# Designing a minibinder against a bacterial rhodanese-like domain-containing protein

Target sequence: MVIRKFSEKDSRTDSPASRLPQTKMNPYGAPEITATEAADLIAEGALLLMDVREDDEMDGARLMAPTTVHVALSRLSTDQESALGPEFRNKETRIAVISDHGVRSAQVTMWLRRKGWRHTVNVRGGYQAWQREVKGRVDSH

Starting binder sequence: NSEELKMTEEQQKALQDMLKEMRESLTKQAKRGSPESVLKLFNLYIEILKEYLEYARKEQEAAEAQ

Modelled complex:
């Protein structure tokens, strides 16, 4: 009898897990990282930032980070996975989800993980935390 | 009689936050969209709430086991 568990030990997935910081579960049941951790990983090209705020929240409040993709929650509800562009085609894509305060994005994080994007995390405190923790770091001209 | 543990205050607050977001989002969608679009948003929130409640139940099981 062949026991698949022995041949499927987690060591075969250690590369993806070793590239994310230790995450903490937030009160909504989503793994999350700080805005500072997310910004560092995004700058290294290790994370895709997914902003789920609605269009009218973006006026004057856009994130100044590379590799940011905007997918409003209302669009996601309407089009489901079809709202996701080609940057999401690989389910091994590492995604940080951001909303204004980190509540909506925690919900989307769990939805994406259920759909197969297992490396998805929430940005703790959302855009508001990003502005406090990260903005000063990108003001160099 | 209940052997089932009640939700903690933190779990209650998390649920309340999620319900508030759901109510606000559905209300806004109803002002700008079709009944079908509201139903689609409602269904997304139901999926999320089910996932959260299952997470909360599993946390209680882990706490009972130690």
């Amino acid at each position: 009898m062949v026991i698949r568990k022995f041949s499927e030990k987690d060591s075969r997935t250690d590369s993806p897990a070793s590239r994310l910081p230790q995450t903490k579960m937030n009160p909504y049941g989503a793994p999350e990282i700080t805005a500072t951790e997310a910004a560092d990983l995004i700058a290294e090209g290790a994370l895709l930032l997914m902003d789920v705020r609605e269009d009218d929240e973006m006026d004057g409040a856009r994130l100044m980070a590379p590799t940011t993709v905007h997918v409003a929650l209302s669009r996601l509800s309407t089009d489901q996975e079809s709202a996701l562009g080609p940057e999401f085609r690989n389910k091994e894509t590492r995604i940080a989800v951001i909303s204004d305060h980190g509540v909506r994005s925690a919900q989307v994080t769990m939805w994406l993980r259920r759909k197969g994007w297992r490396h998805t995390v929430n940005v703790r405190g959302g855009y508001q935390a990003w502005q406090r923790e990260v903005k000063g770091r990108v003001d160099s001209h | 009689n209940s052997e089932e543990l009640k939700m903690t205050e933190e779990q209650q607050k998390a649920l309340q936050d999620m319900l508030k977001e759901m109510r606000e989002s559905l209300t806004k969608q109803a002002k700008r969209g079709s009944p079908e679009s509201v139903l689609k948003l409602f269904n997304l929130y139901i999926e999320i709430l089910k996932e959260y409640l299952e997470y909360a139940r599993k946390e209680q099981e882990a706490a009972e086991a130690q």

The structures and binding effects described here may be plausible, but all were computed and none was measured.

## Contacts along the two helices

Relative to the starting design, which was the first lead, L41F made the predicted interaction with the target weaker. In binder helix 2, L41 had packed against target S77, but the mutant could not be placed reliably on the target. A rigid aromatic ring may have been too bulky here.

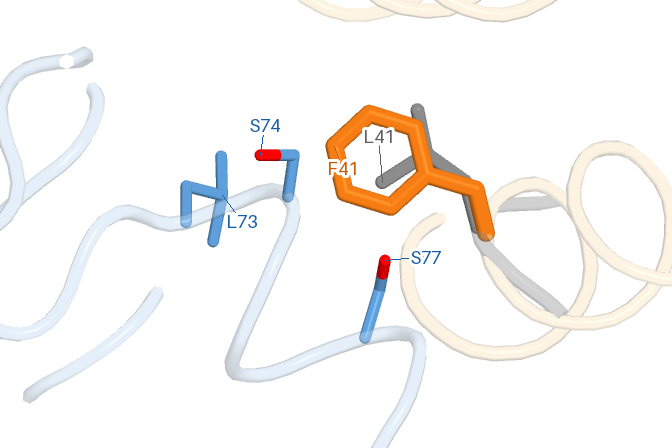
L41F overlaid on the earlier pose near target L73, S74 and S77, with the old side chain gray, the new one orange and target residues blue. Each close-up shows one of several predicted models, with close polar atoms joined by dashes; the text goes by what most predictions agree on, which may be fewer bonds.

Here is what M18T did to the binder: it lowered predicted affinity. M18, in helix 1, had rested against target Y28 and Q107, and the mutant's binding arrangement was uncertain. Short, polar threonine probably could not replace methionine's flexible, nonpolar reach.

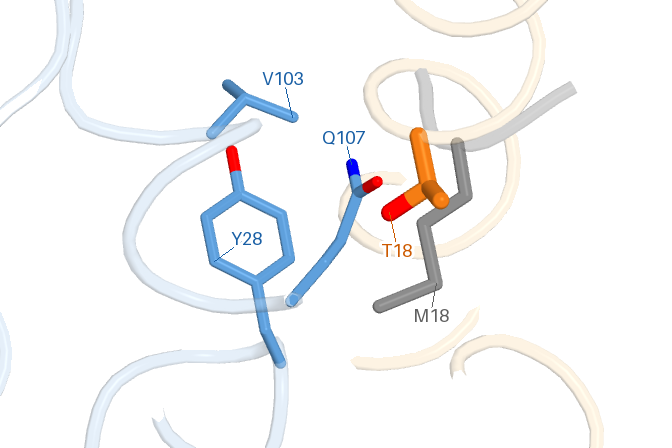
M18T with target Y28, V103 and Q107.

With E10R, the binder's computed affinity held steady. E10, early in helix 1, only grazed target P27, and arginine made no lasting contact. This peripheral position seemed indifferent to a charge reversal, and the lead stayed unchanged.

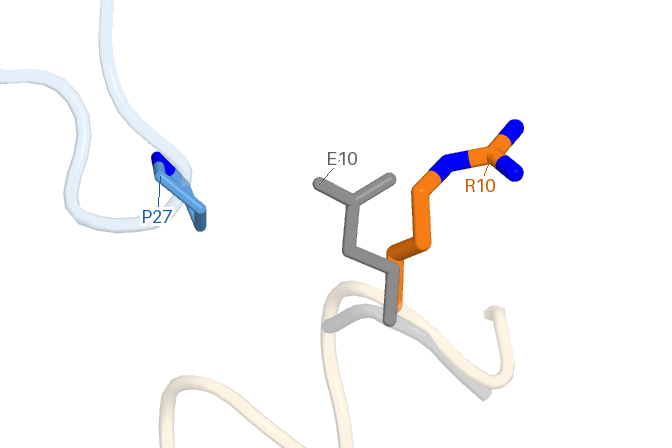
E10R with target P27.

Compared with the current lead, K40T weakened the modelled interaction. K40 in helix 2 had lain against target T78, whereas the mutant had no dependable pose. Lysine's long hydrocarbon stem can provide packing that threonine may have been too short to supply.

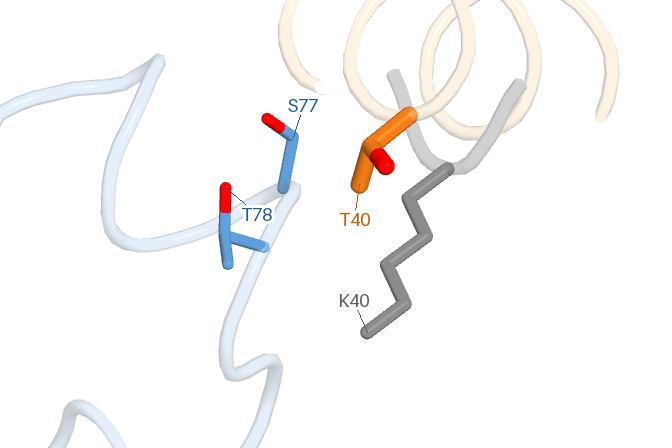
K40T with target S77 and T78.

Together, R32Y and L41Q lowered predicted affinity. R32 in helix 1 had formed a salt bridge with target E54 and a hydrogen bond with S74, while binder L41 had packed on target S77. The double mutant could not be positioned with confidence. It removed a positive charge and made a nonpolar contact polar, and either could have mattered.

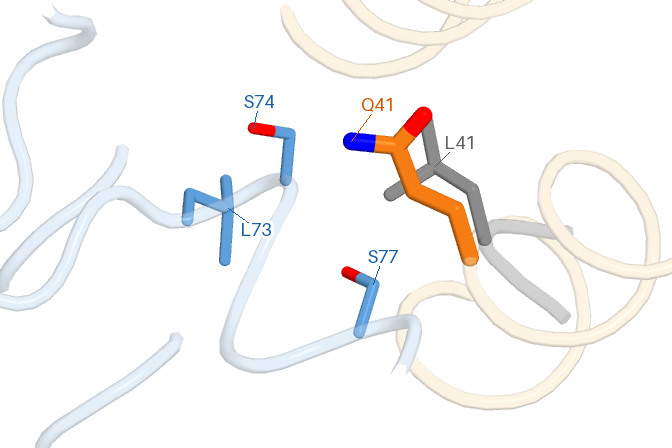
L41Q, from the double mutant, with target L73, S74 and S77.

When the binder carried Y52D, its expected affinity fell. Y52 in helix 2 had packed against target Y28, and no reliable complex emerged for the mutant. Small, charged aspartate was probably a poor substitute for a broad ring against another aromatic side chain.

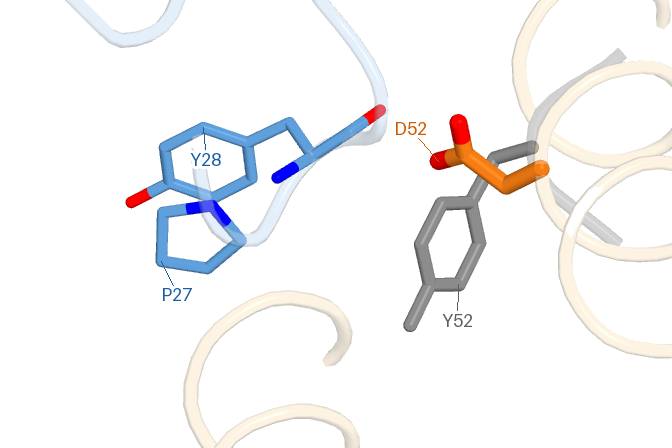
Y52D overlaid on the earlier pose, with target P27 and Y28.

## Helix 2 and the surface around target W111

Relative to the current lead, E47K made predicted binding weaker. Binder E47 had a hydrogen bond to target W111 and a salt bridge with R114, while the mutant's placement was uncertain. Lysine could preserve neither interaction and may have been repelled by target R114 and K115.

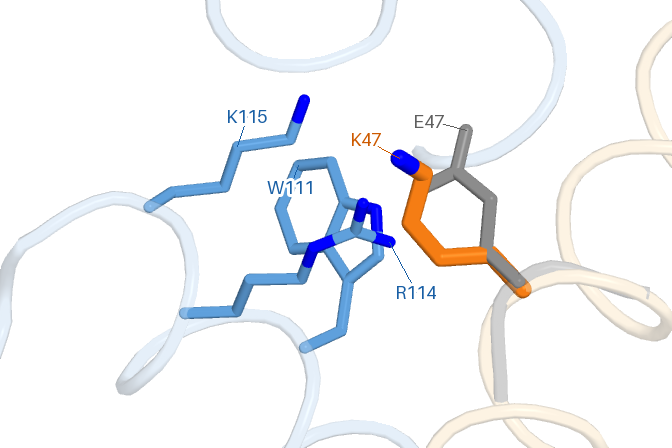
E47K overlaid on the earlier pose, with target W111, R114 and K115.

Here is what E51I did: it greatly raised predicted affinity. Binder E51 had only brushed target M110 and R114, whereas isoleucine packed against both. Methionine and the stem of arginine offer nonpolar surface, which likely suited a hydrophobic partner better than a carboxylate. This mutant became the current lead.

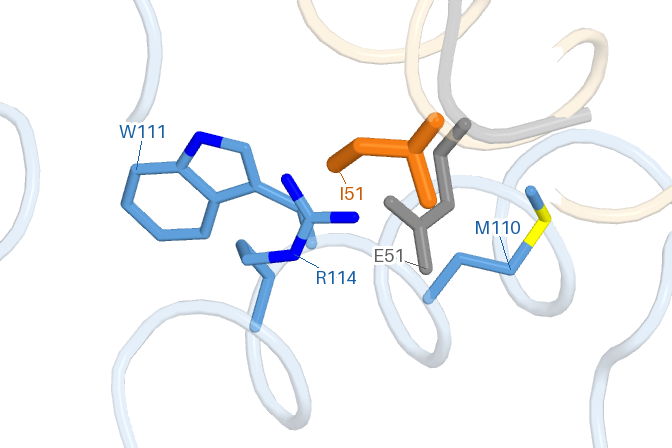
E51I with target M110, W111 and R114.

Through L39E and L44F, the binder's computed affinity rose. Position 39 had no persistent target contact as either residue. Binder L44 had packed against target L76, S77 and W111; phenylalanine kept these and also reached L73. Elsewhere, binder E10 and K40 gained packing on target P27 and T78, while binder L41 and I51 lost theirs on target L73 and M110, respectively.

The larger ring plausibly filled this mostly hydrophobic patch better, but neither mutation was tested alone. Both were carried forward.

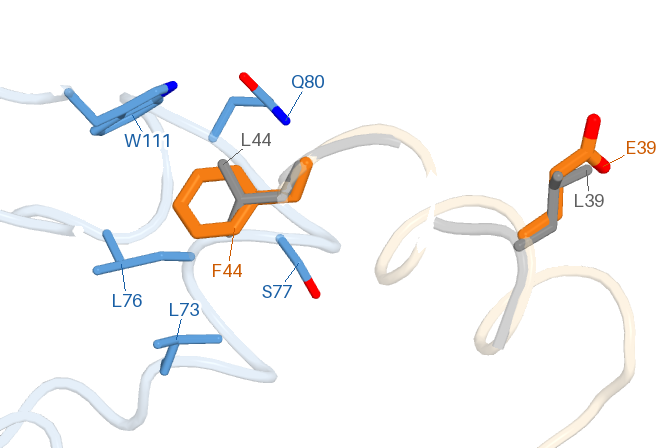
L44F and L39E, with target L73, L76, S77, Q80 and W111.

Against this new lead, I48L strengthened the predicted interaction. Both isomers packed on target Q107 and W111, so the differences lay nearby. Binder F44 gained target Q80, and binder I51 gained target W111. Binder Y45 and Y55 lost packing on target Q107 and M25, respectively, and binder E47 lost a salt bridge with target K115.

Leucine branches farther from the backbone and favors helices more, which may have let helix 2 settle better, though the mixed contact changes did not establish a cause. The current lead now included I48L.

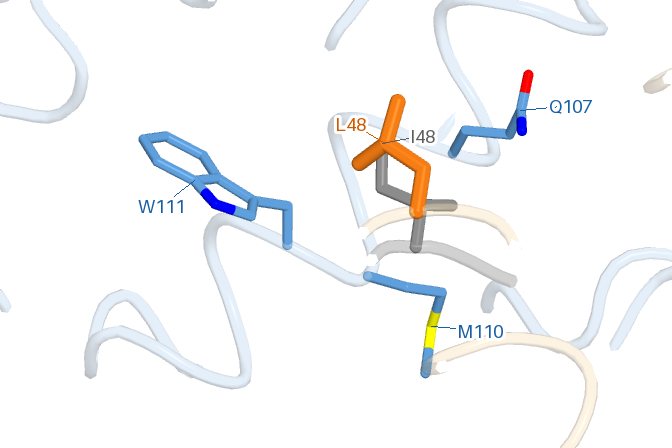
I48L with target Q107, M110 and W111.

## Charged side chains at the interface

On its own, R32Y left predicted affinity about the same and was not kept. Binder R32 now formed salt bridges with target E54 and D56, while tyrosine made no consistent contact. Those bridges apparently added little, perhaps because water competes for exposed charges. This cast suspicion on L41Q in the earlier double mutant, although the lead had since changed.

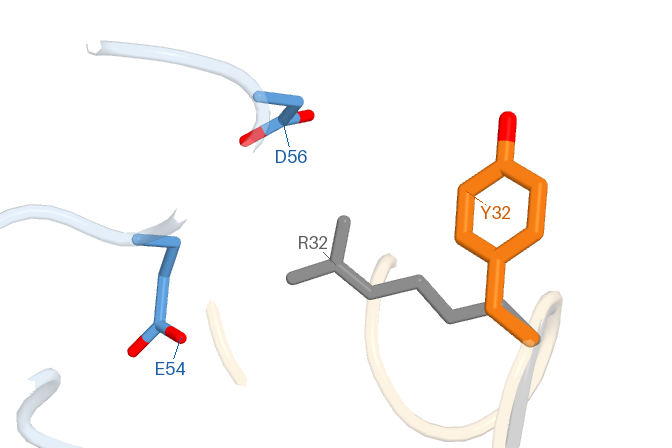
R32Y with target E54 and D56.

With E47I, modelled affinity also held steady, and the lead retained glutamate. The hydrogen bond from binder E47 to target W111 gave way to a glancing contact, and binder F44 lost target Q80. Glutamate was thus dispensable in this lead. The earlier E47K result may have reflected the added positive charge, or a greater reliance on E47 in the starting design.

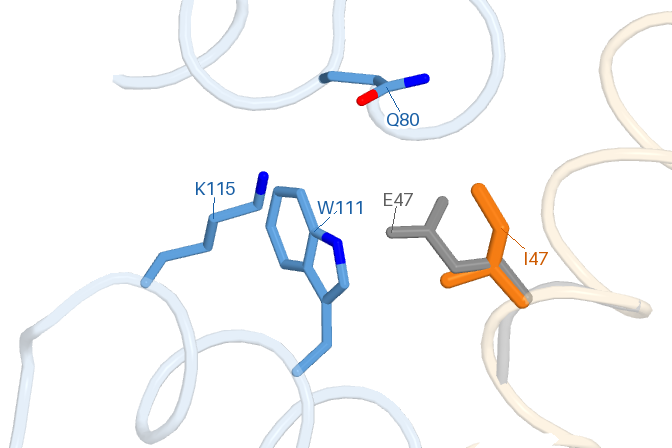
E47I with target Q80, W111 and K115.

Relative to the current lead, K28R with Q29P made the predicted interaction weaker. In helix 1, arginine preserved the salt bridge from binder K28 to target D56 but came close to the like-charged target R104. Binder Q29 had skimmed target S74, and proline made no stable contact. Charge repulsion or proline's disruption of the helix could explain the loss, and this mutant could not separate them.

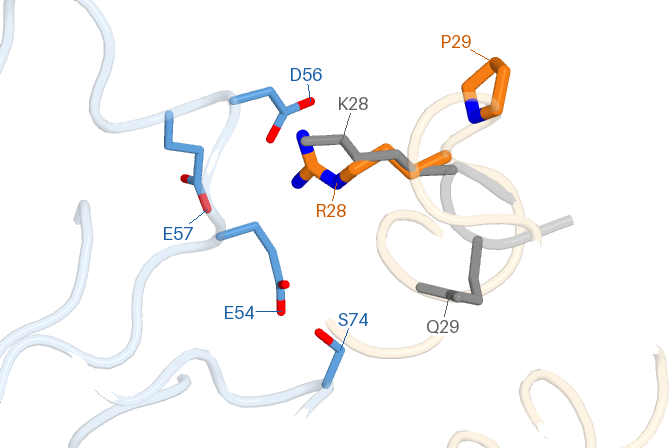
K28R and Q29P, with target E54, D56, E57 and S74.

## Binder positions facing target D56 and S77

Here is what K28G and L41I did together: they sharply lowered predicted affinity. Glycine lost the salt bridge from binder position 28 to target D56. Isoleucine at binder position 41 packed on target S74 as well as S77, so touching an extra residue was no guarantee of improvement.

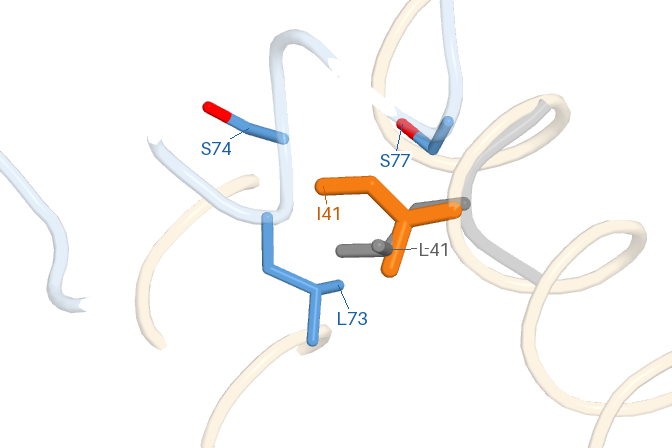
L41I, from the double mutant, with target L73, S74 and S77.

With L41I alone, computed affinity fell, though less steeply. Leucine's packing on target S77 became marginal contact with S74 and S77. Since phenylalanine had also fared worse, the position seemed to need leucine's shape as well as its hydrophobicity. The larger loss in the double mutant suggested an added cost from K28G.

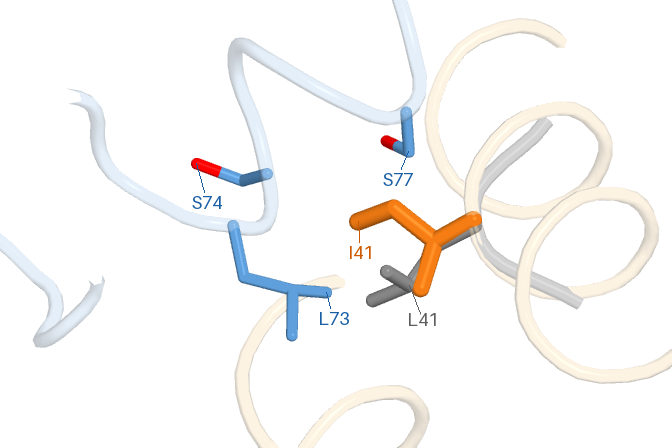
L41I with target L73, S74 and S77.

Compared with the current lead, K28N made the predicted interaction neither stronger nor weaker and was not adopted. Asparagine gave up the salt bridge to target D56 and formed no regular contact. Losing that bridge was therefore unlikely to explain glycine's apparent cost; a more flexible helix 1 was a likelier cause.

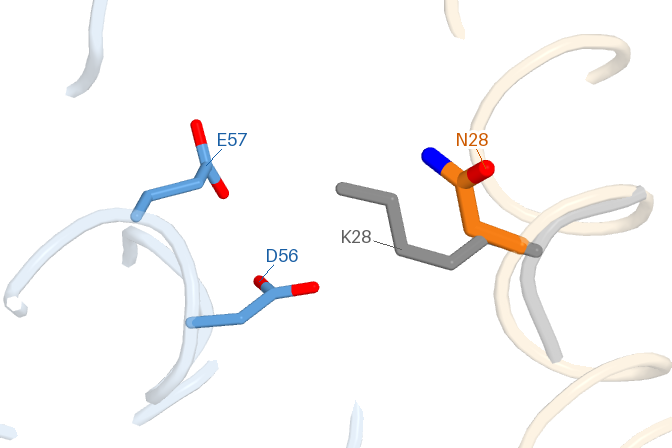
K28N with target D56 and E57.

## The whole interface

The best design carried L39E, L44F, I48L and E51I. It was predicted to bind far better than the starting design, with a confidently modelled interface.

Final binder sequence: NSEELKMTEEQQKALQDMLKEMRESLTKQAKRGSPESVEKLFNFYIELLKIYLEYARKEQEAAEAQ

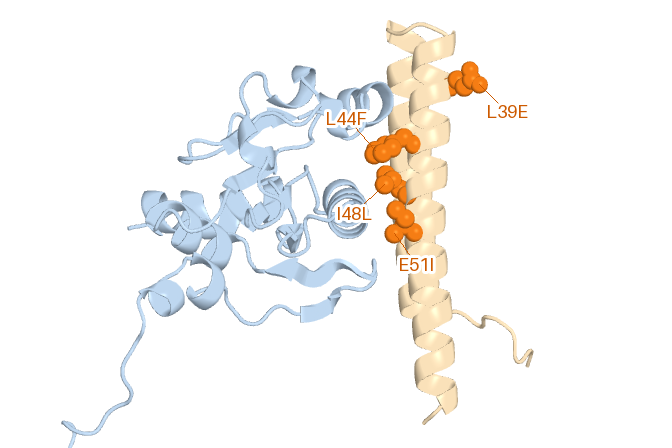
The final complex, with the target pale blue, the binder pale orange and side chains that differ from the start as orange spheres.

The predictions favor well-shaped hydrophobic side chains on helix 2 around target W111: isoleucine at binder position 51, leucine at 48 and, with the caveat that it arrived alongside L39E, phenylalanine at 44. They also favor keeping leucine at 41 against target S77 and a long side chain such as lysine at 40 against target T78.

Target Y28 anchored another patch, where the predictions favor methionine at binder position 18 and an aromatic ring at 52. Binder A14, D17 and Y55 also touched this tyrosine, and binder E21 paired with target R104, but these positions were never varied.

The salt bridges from binder positions 28 and 32, and the hydrogen bond from 47, each appeared dispensable in the final design. The predictions argue against short polar replacements at 18, 40 and 52, against replacing L41 even with its isomer, and against a positive charge at 47. More tentatively, they discourage glycine at 28 and proline at 29 in helix 1.